Replacements in an antibody Fv against a ferritin/DPS domain protein

A methionine on one of the target's helices lay beneath the antibody's heavy chain, a hydrophobic side chain in a site edged with lysines. The target was a ferritin/DPS domain-containing protein, and the binder was an Fv, numbered here sequentially along each chain.

Target sequence: MATEFKDEINSNKPAAIFALMLLHEVTNAHLLHWATNSFSKHEALGEFYDSLNDKADAYVEAYMGKYGQLKIDGYPEVYSLPNTDEVAHLEDFSNNVKKVRGMLPQDSELNNLVDEIADLIDGTLYKLRFLK

Starting design: VH: EVQLQESGPSLVKPSQTLSLTCSVTGDSDELEAWSWIRKFPGNKLEYMGYIFDEDHTYYHPSLKSRISITRDTSKNQHYLQLSSVTTEDTATYYCANQQLDYWGEGTLVTVSA VL: DIVLTQSPATLSVTPGDSVSLSCRASQSISKYLHWYQQKSHESPRLLIKYADERNSGIPSRFSGSGSGTDFTLSINSVETEDFGMYFCQQQYQNPRTFGGGTKLEIK

Predicted starting complex, target first:
């Protein structure tokens, strides 16, 4: 497994993409939080981007503790303004998290942190779909 | 959304290198990575590995000394090379995305003297 | 490696019957289990992702359940096009692995 470990350390692009994706989503959720006329969605999105920001920091710092400094470059093709369908937006974000997870390091501690992000998304989707 | 098609020789002699091409058409995003899977006689499936980009690949540990997965982004193609094949490598080879929700049609490769 | 054990190996049924197929993982894989159908001379078709999410275009007679180590694919009122092989696949960690399959055949 030395070559596989070495390849993952030498190629940290999926982790850099994930870090950017999380931070861009903090911003996107903030924009949706301002754009909505629904008090319940406003509150759910506010809680979401605050929690996501903390979890992004936790993941990136745990990653760097195991694998060293992460070089995060701008990636303009990843960022796009959200549409106002908040459920569809978070469903798309959820799918992208699952997609990138398959390329991240498989340490149990890192997997647990990604699972916490997935749980946050699911809890927020519940609030957006069912609470008024 | 995406369609995948394998191509390459259907017969390879032992000790040679098996080389296959996967052509990708349709819309894909920057997060896609491309996988190879094989199905042996008797319905056993084995995940062989994936490529995200030239600097990030994953290979199944049992194949690591013999496998190479590469890509040509300008052609929307990725390639499998498996060196030093034996009759044990006879299988149907599929390409897919790394999430395994889009699969090619598969190509049977027979390794025979 | 995470081993997926499918049972039964073969299931013979009449169209209209309802069936359940089992997949057991050698360790917890949370909800990261997918179900595929493969008919003769075709590539695998994704039916259920993440244990219980039906893939786009999959008929509602297919459903999945389970988490951790025990997973079930259910087919309510089997139709003639449903006969073939069924595989489970774990997406929890590398190497990704498949079960040995269950053959669904006409009685």
């Amino acid at each position: 497994m030395a070559t596989e470990f070495k390849d993952e350390i030498n190629s940290n692009k999926p982790a850099a993409i994930f870090a950017l994706m999380l931070l861009h989503e903090v911003t996107n959720a903030h924009l949706l939080h301002w754009a909505t006329n629904s008090f319940s969605k406003h509150e759910a999105l506010g809680e979401f981007y605050d929690s996501l920001n903390d979890k992004a920091d936790a993941y990136v710092e745990a990653y760097m503790g195991k694998y060293g400094q992460l070089k995060i470059d701008g990636y303009p093709e990843v960022y796009s303004l959200p549409n106002t369908d908040e459920v569809a937006h978070l469903e798309d974000f959820s799918n992208n998290v699952k997609k990138v997870r398959g390329m991240l390091p498989q340490d149990s501690e890192l997997n647990n942190l990604v699972d916490e992000i997935a749980d946050l998304i699911d809890g927020t989707l519940y609030k957006l779909r069912f609470l008024k | 959304e995406v369609q995948l098609q394998e191509s390459g020789p259907s017969l390879v002699k032992p000790s040679q290198t098996l080389s296959l091409t996967c052509s990708v058409t349709g819309d894909s995003d920057e997060l896609e990575a491309w996988s190879w899977i094989r199905k042996f006689p008797g319905n056993k499936l084995e995940y062989m590995g994936y490529i995200f980009d030239e600097d990030h690949t994953y290979y199944h540990p049992s194949l690591k000394s013999r496998i190479s997965i590469t890509r040509d982004t300008s052609k929307n193609q990725h390639y499998l090379q498996l060196s030093s094949v034996t009759t044990e490598d006879t299988a149907t080879y599929y390409c897919a995305n790394q999430q395994l929700d889009y699969w090619g049609e598969g190509t049977l490769v027979t390794v025979s003297a | 490696d995470i081993v997926l054990t499918q049972s039964p190996a073969t299931l013979s049924v009449t169209p209209g019957d309802s069936v359940s197929l089992s997949c057991r993982a050698s360790q917890s894989i949370s909800k990261y289990l997918h179900w595929y159908q493969q008919k003769s001379h075709e590539s695998p078709r994704l039916l259920i992702k993440y244990a219980d999410e039906r893939n786009s275009g999959i008929p509602s007679r297919f459903s999945g359940s389970g988490s951790g180590t025990d997973f079930t694919l259910s087919i309510n009122s089997v139709e003639t096009e449903d006969f073939g092989m069924y595989f489970c696949q774990q997406q929890y960690q590398n190497p990704r692995t498949f079960g040995g399959g269950t053959k669904l055949e006409i009685k």

All structures and binding changes described here were computed, and none was measured at the bench.

The first trial, light R96S in CDR-L3, gave a predicted gain in binding. The arginine had hydrogen-bonded to the backbone of target G102, whereas the serine made no lasting contact. Light Y32 settled against target D115 and light N94 against Q106, while heavy Q98 lost its bond to the target's K99 backbone. Removing a bulky cation near a lysine-rich surface may have let the neighbors fit better. This variant became the current lead.

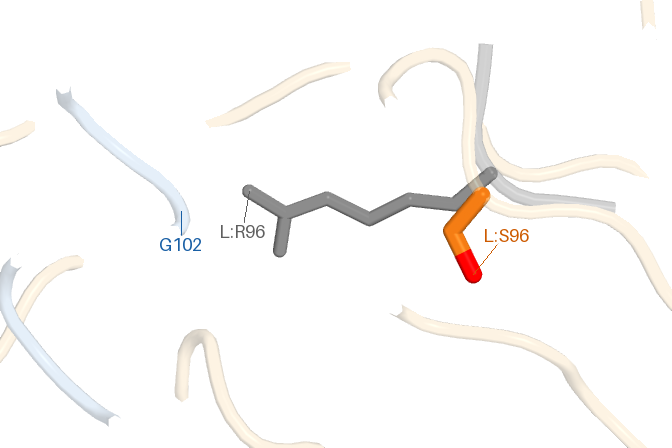
Light R96S beside target G102, with the old side chain in gray, the new one in orange and the target in blue. The close-ups each come from a single predicted structure, whose polar contacts are dashed; the text follows the consensus of the predictions, so the two can differ.

For the heavy D53G variant, the predicted strength of binding shrank. The CDR-H2 aspartate had rested against target K13 and formed a salt bridge with it, and glycine kept neither interaction. The lost charge pairing was the likely cause, though glycine may also have loosened the loop.

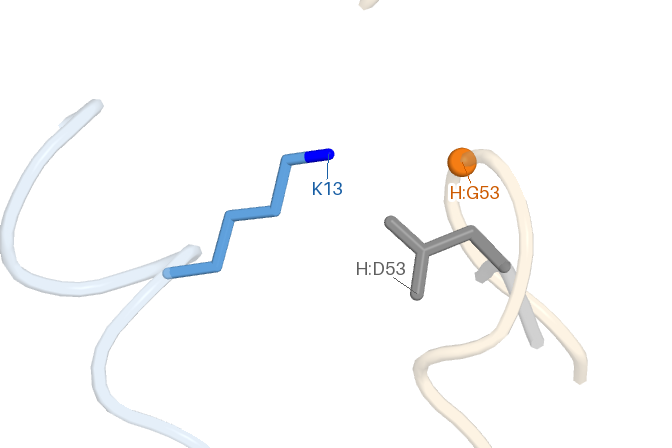
Heavy D53G beside target K13.

The model suggested that heavy Y58F left affinity about where it was. The tyrosine, in CDR-H2, had leaned on target E8, but the phenylalanine found no steady partner. Heavy Y50 gained a bond to the target's G102 backbone and heavy F52 reached P14, while heavy H56 eased away from S11. These shifts apparently balanced, and the replacement was not kept.

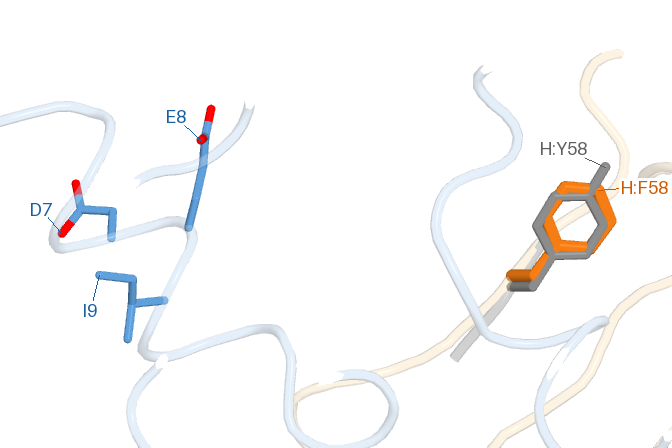
Heavy Y58F beside target D7, E8 and I9.

The predicted outcome of heavy Y50F was no real change in binding. This CDR-H2 ring lay against target M103 with or without its hydroxyl, and as phenylalanine it also touched G102. Heavy Q98 regained its bond to the target's K99 backbone and light Y92 closed on R101, while light Y32 drew back from D115. The ring seemed sufficient for covering the methionine, but the current lead stood.

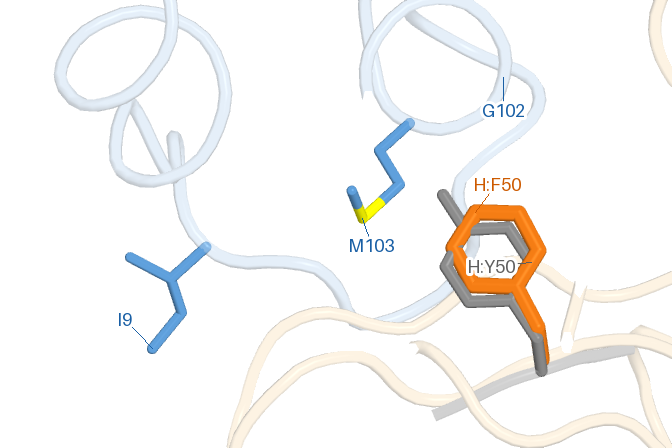
Heavy Y50F beside target I9, G102 and M103.

With light Y92I, modelled binding weakened. The CDR-L3 tyrosine had used its backbone to hydrogen-bond with target R101. Isoleucine lost that bond and only grazed Q106 and N111, and light Y32 no longer lay against target D115. Since the bond came from the main chain, the branched side chain probably acted indirectly, by altering how the loop sat.

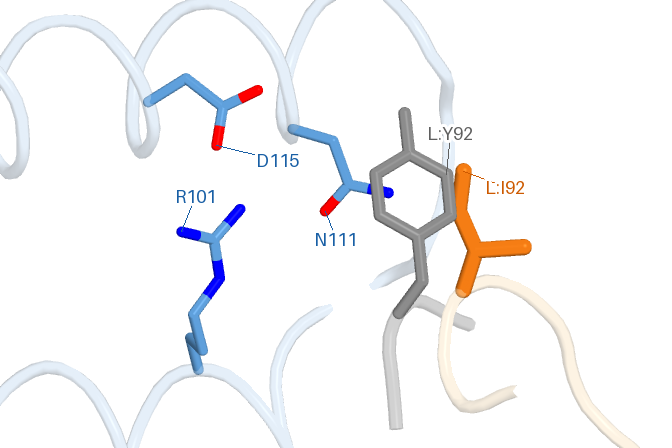
Light Y92I beside target R101, N111 and D115.

The model put the affinity of heavy A33G far below that of the current lead. The CDR-H1 alanine had only brushed target M103, yet the glycine variant could not be placed on the target with confidence. So faint a contact did not explain the result; the methyl group may have supported the loop's shape.

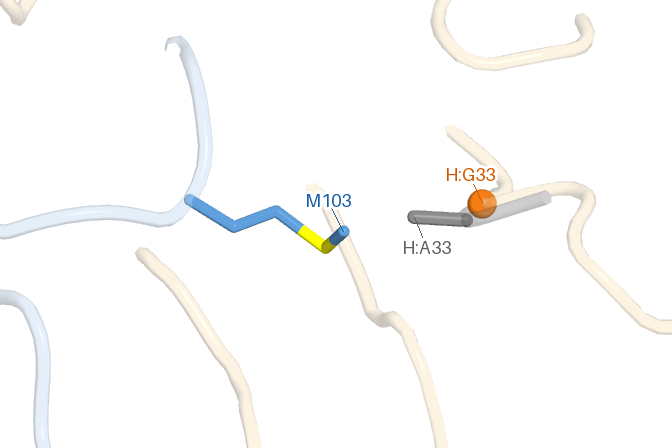
Heavy A33G, laid onto the earlier design's pose, beside target M103.

Heavy F52L brought a large predicted loss of binding. The CDR-H2 phenylalanine had spanned target I17 and M103, while leucine reached only M103. The binder shifted, heavy L31 came away from target N96 and V100, and heavy D53 no longer nestled against K13. A broad ring was probably needed to bridge this hydrophobic patch and hold the pose.

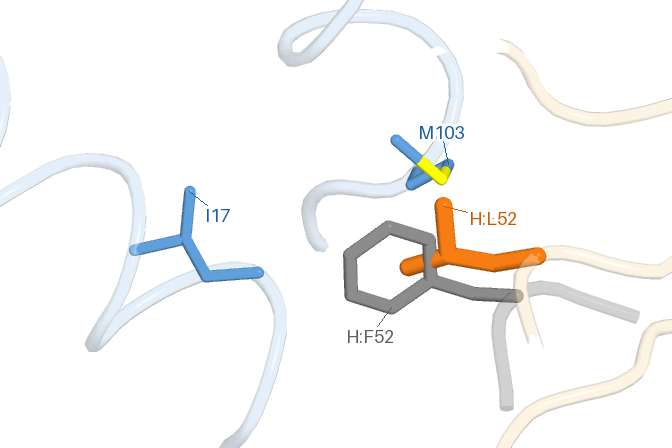
Heavy F52L beside target I17 and M103.

For heavy H56F, the expected strength of binding fell. The CDR-H2 histidine had fitted against target I9, S11 and P14 and hydrogen-bonded to S11. Phenylalanine kept P14 and picked up M103, but its ring could not form that bond. The added nonpolar contact apparently did not make up for the polar one.

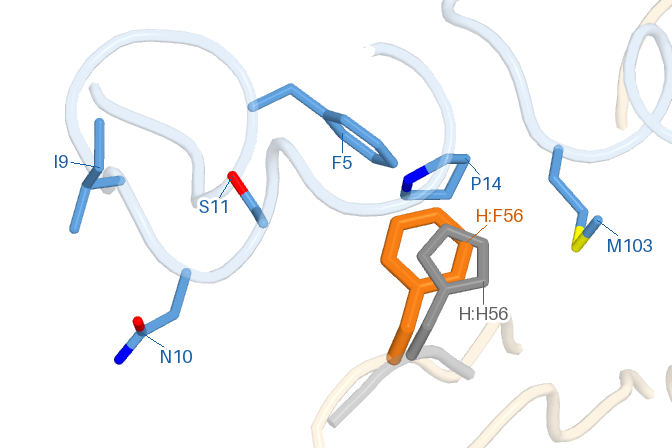
Heavy H56F beside target F5, I9, N10, S11, P14 and M103.

The model suggested that heavy T57S left affinity higher than before. The CDR-H2 threonine had hydrogen-bonded to N10 in the target's N-terminal loop. Serine bonded instead to the backbone of I9, through both its main chain and its hydroxyl. Heavy D55 gained a backbone bond to target S11, heavy L31 met K99, and heavy H56 traded close contact with S11 for M103. Shedding the methyl group may have let the two backbones pair more comfortably. This variant, which retained light R96S, became the current lead.

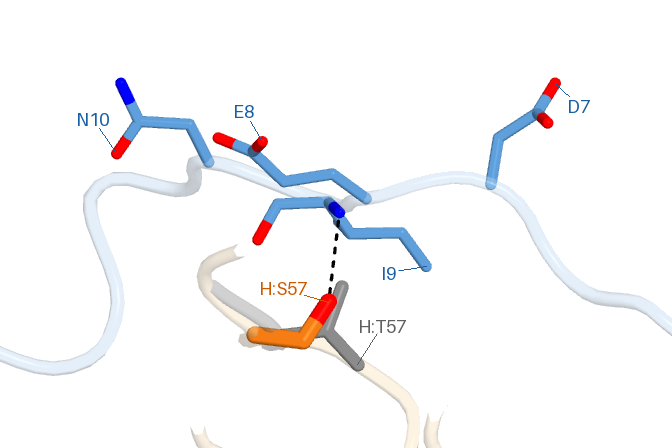
Heavy T57S beside target D7, E8, I9 and N10.

The computed outcome of light Y50E was a loss of binding. The CDR-L2 tyrosine had lain along target K98, and glutamate preserved that contact while adding a salt bridge. Across the interface, however, heavy D55 and H56 lost bonds to target S11, and heavy S57 lost its main-chain pairing with I9. Light E53 had been paired with K98 from the start, so another acid may have added little, while losing the ring may have disturbed the fit.

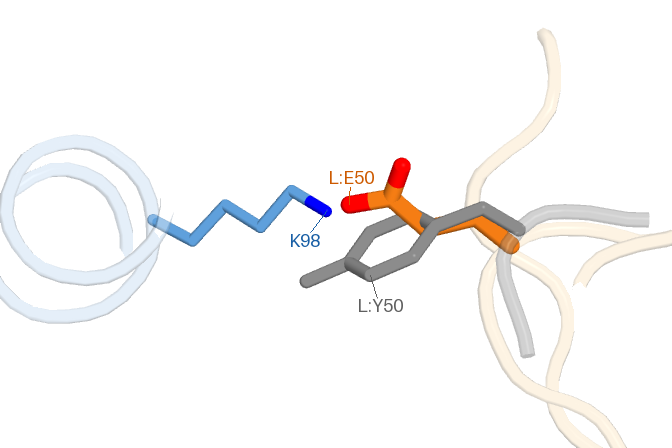
Light Y50E beside target K98.

For the light S30R variant, the predicted strength of binding persisted. The CDR-L1 serine had made no stable contact, whereas arginine lay against target D115 and formed salt bridges with D115 and D119. Meanwhile heavy L31 left target K99, heavy H56 left M103, and heavy Q98 lost a bond to the G102 backbone. The new charge pairs seemed to be offset by those losses, and the replacement was not kept.

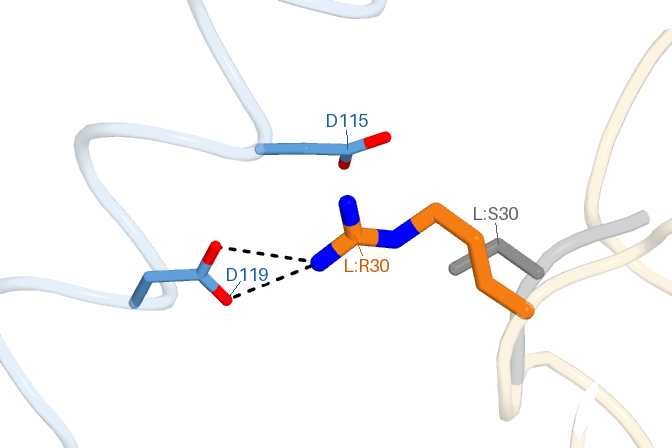
Light S30R beside target D115 and D119.

In the model, heavy F52V left affinity much lower than before. Where phenylalanine had covered target I17 and M103, valine yielded no reliable arrangement of the complex. Together with the leucine result, this suggested that a smaller aliphatic side chain could not stand in for the ring.

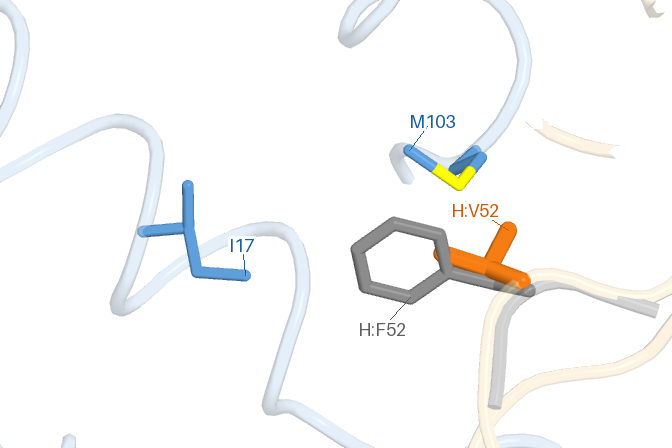
Heavy F52V, laid onto the earlier design's pose, beside target I17 and M103.

Light N94R produced no real change in predicted binding. The CDR-L3 asparagine had bonded to the backbone of target G102 and, through its own backbone, to Q106. Arginine preserved these bonds, reached the L104 backbone and rested on Q106. The cost of ordering a long side chain may have cancelled the extra contacts, and the current lead stood.

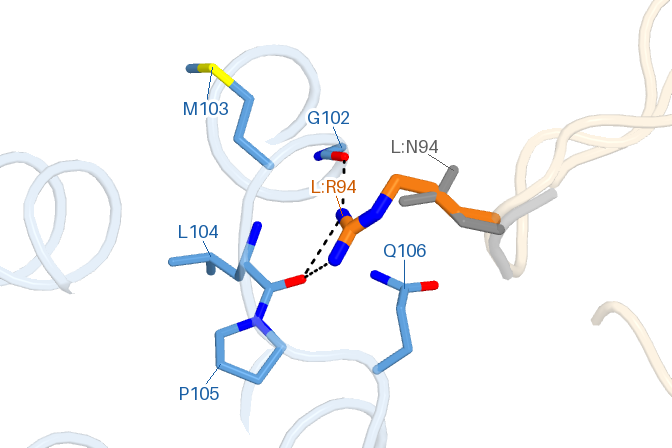
Light N94R beside target G102, M103, L104, P105 and Q106.

With heavy Y59R, the computed strength of binding declined. The CDR-H2 tyrosine had lain across target D7 and E8, bonding to the K6 backbone and, by its main chain, to E8. Arginine scarcely reached E8, despite the complementary charge. Heavy D55 and H56 also lost bonds to target S11, and heavy L31 left K99. The flat ring had probably helped hold the target's loop in place.

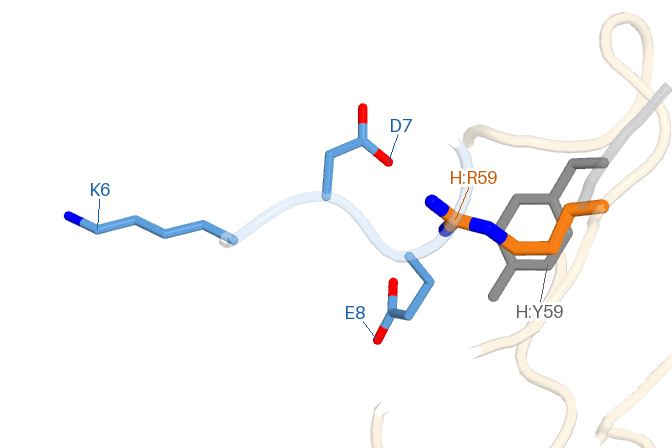
Heavy Y59R beside target K6, D7 and E8.

The best design overall was light R96S/heavy T57S. It had a confidently modelled interface and was predicted to bind far better than the starting design.

Final design: VH: EVQLQESGPSLVKPSQTLSLTCSVTGDSDELEAWSWIRKFPGNKLEYMGYIFDEDHSYYHPSLKSRISITRDTSKNQHYLQLSSVTTEDTATYYCANQQLDYWGEGTLVTVSA VL: DIVLTQSPATLSVTPGDSVSLSCRASQSISKYLHWYQQKSHESPRLLIKYADERNSGIPSRFSGSGSGTDFTLSINSVETEDFGMYFCQQQYQNPSTFGGGTKLEIK

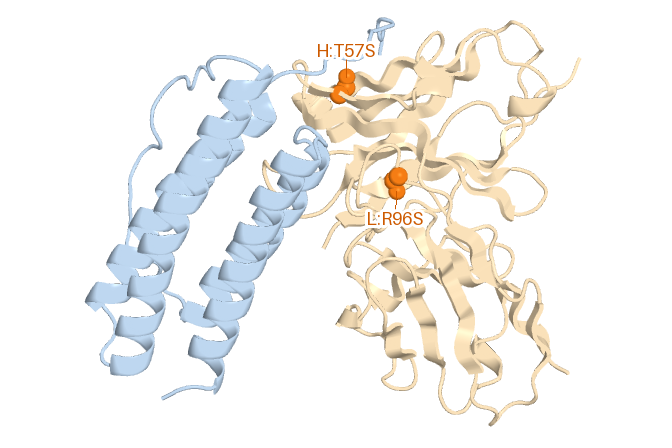
The whole final complex, with the target in pale blue, the binder in pale orange and the side chains that differ from the start as orange spheres.

The predictions favored a binder that covered target M103 and I17 with an aromatic ring at heavy 52, alongside alanine at heavy 33 and either tyrosine or phenylalanine at heavy 50. Along the target's N-terminal loop, they favored hydrogen-bonding side chains on the heavy chain: histidine at 56, the small serine at 57 and tyrosine at 59. Target K13 suited an acid at heavy 53, while heavy D29 and E32, never varied, paired with K99. On the light chain, the model preferred tyrosines at 50 and 92, near target K98 and R101, and serine over arginine at 96.

The predictions argued against shrinking heavy F52, putting glycine at heavy 33 or 53, and trading interface tyrosines for charged or branched side chains. New salt bridges from light 30 and 50 brought no predicted gain, and each came with lost heavy-chain contacts, so an added contact was worth judging only against the fit of the whole interface.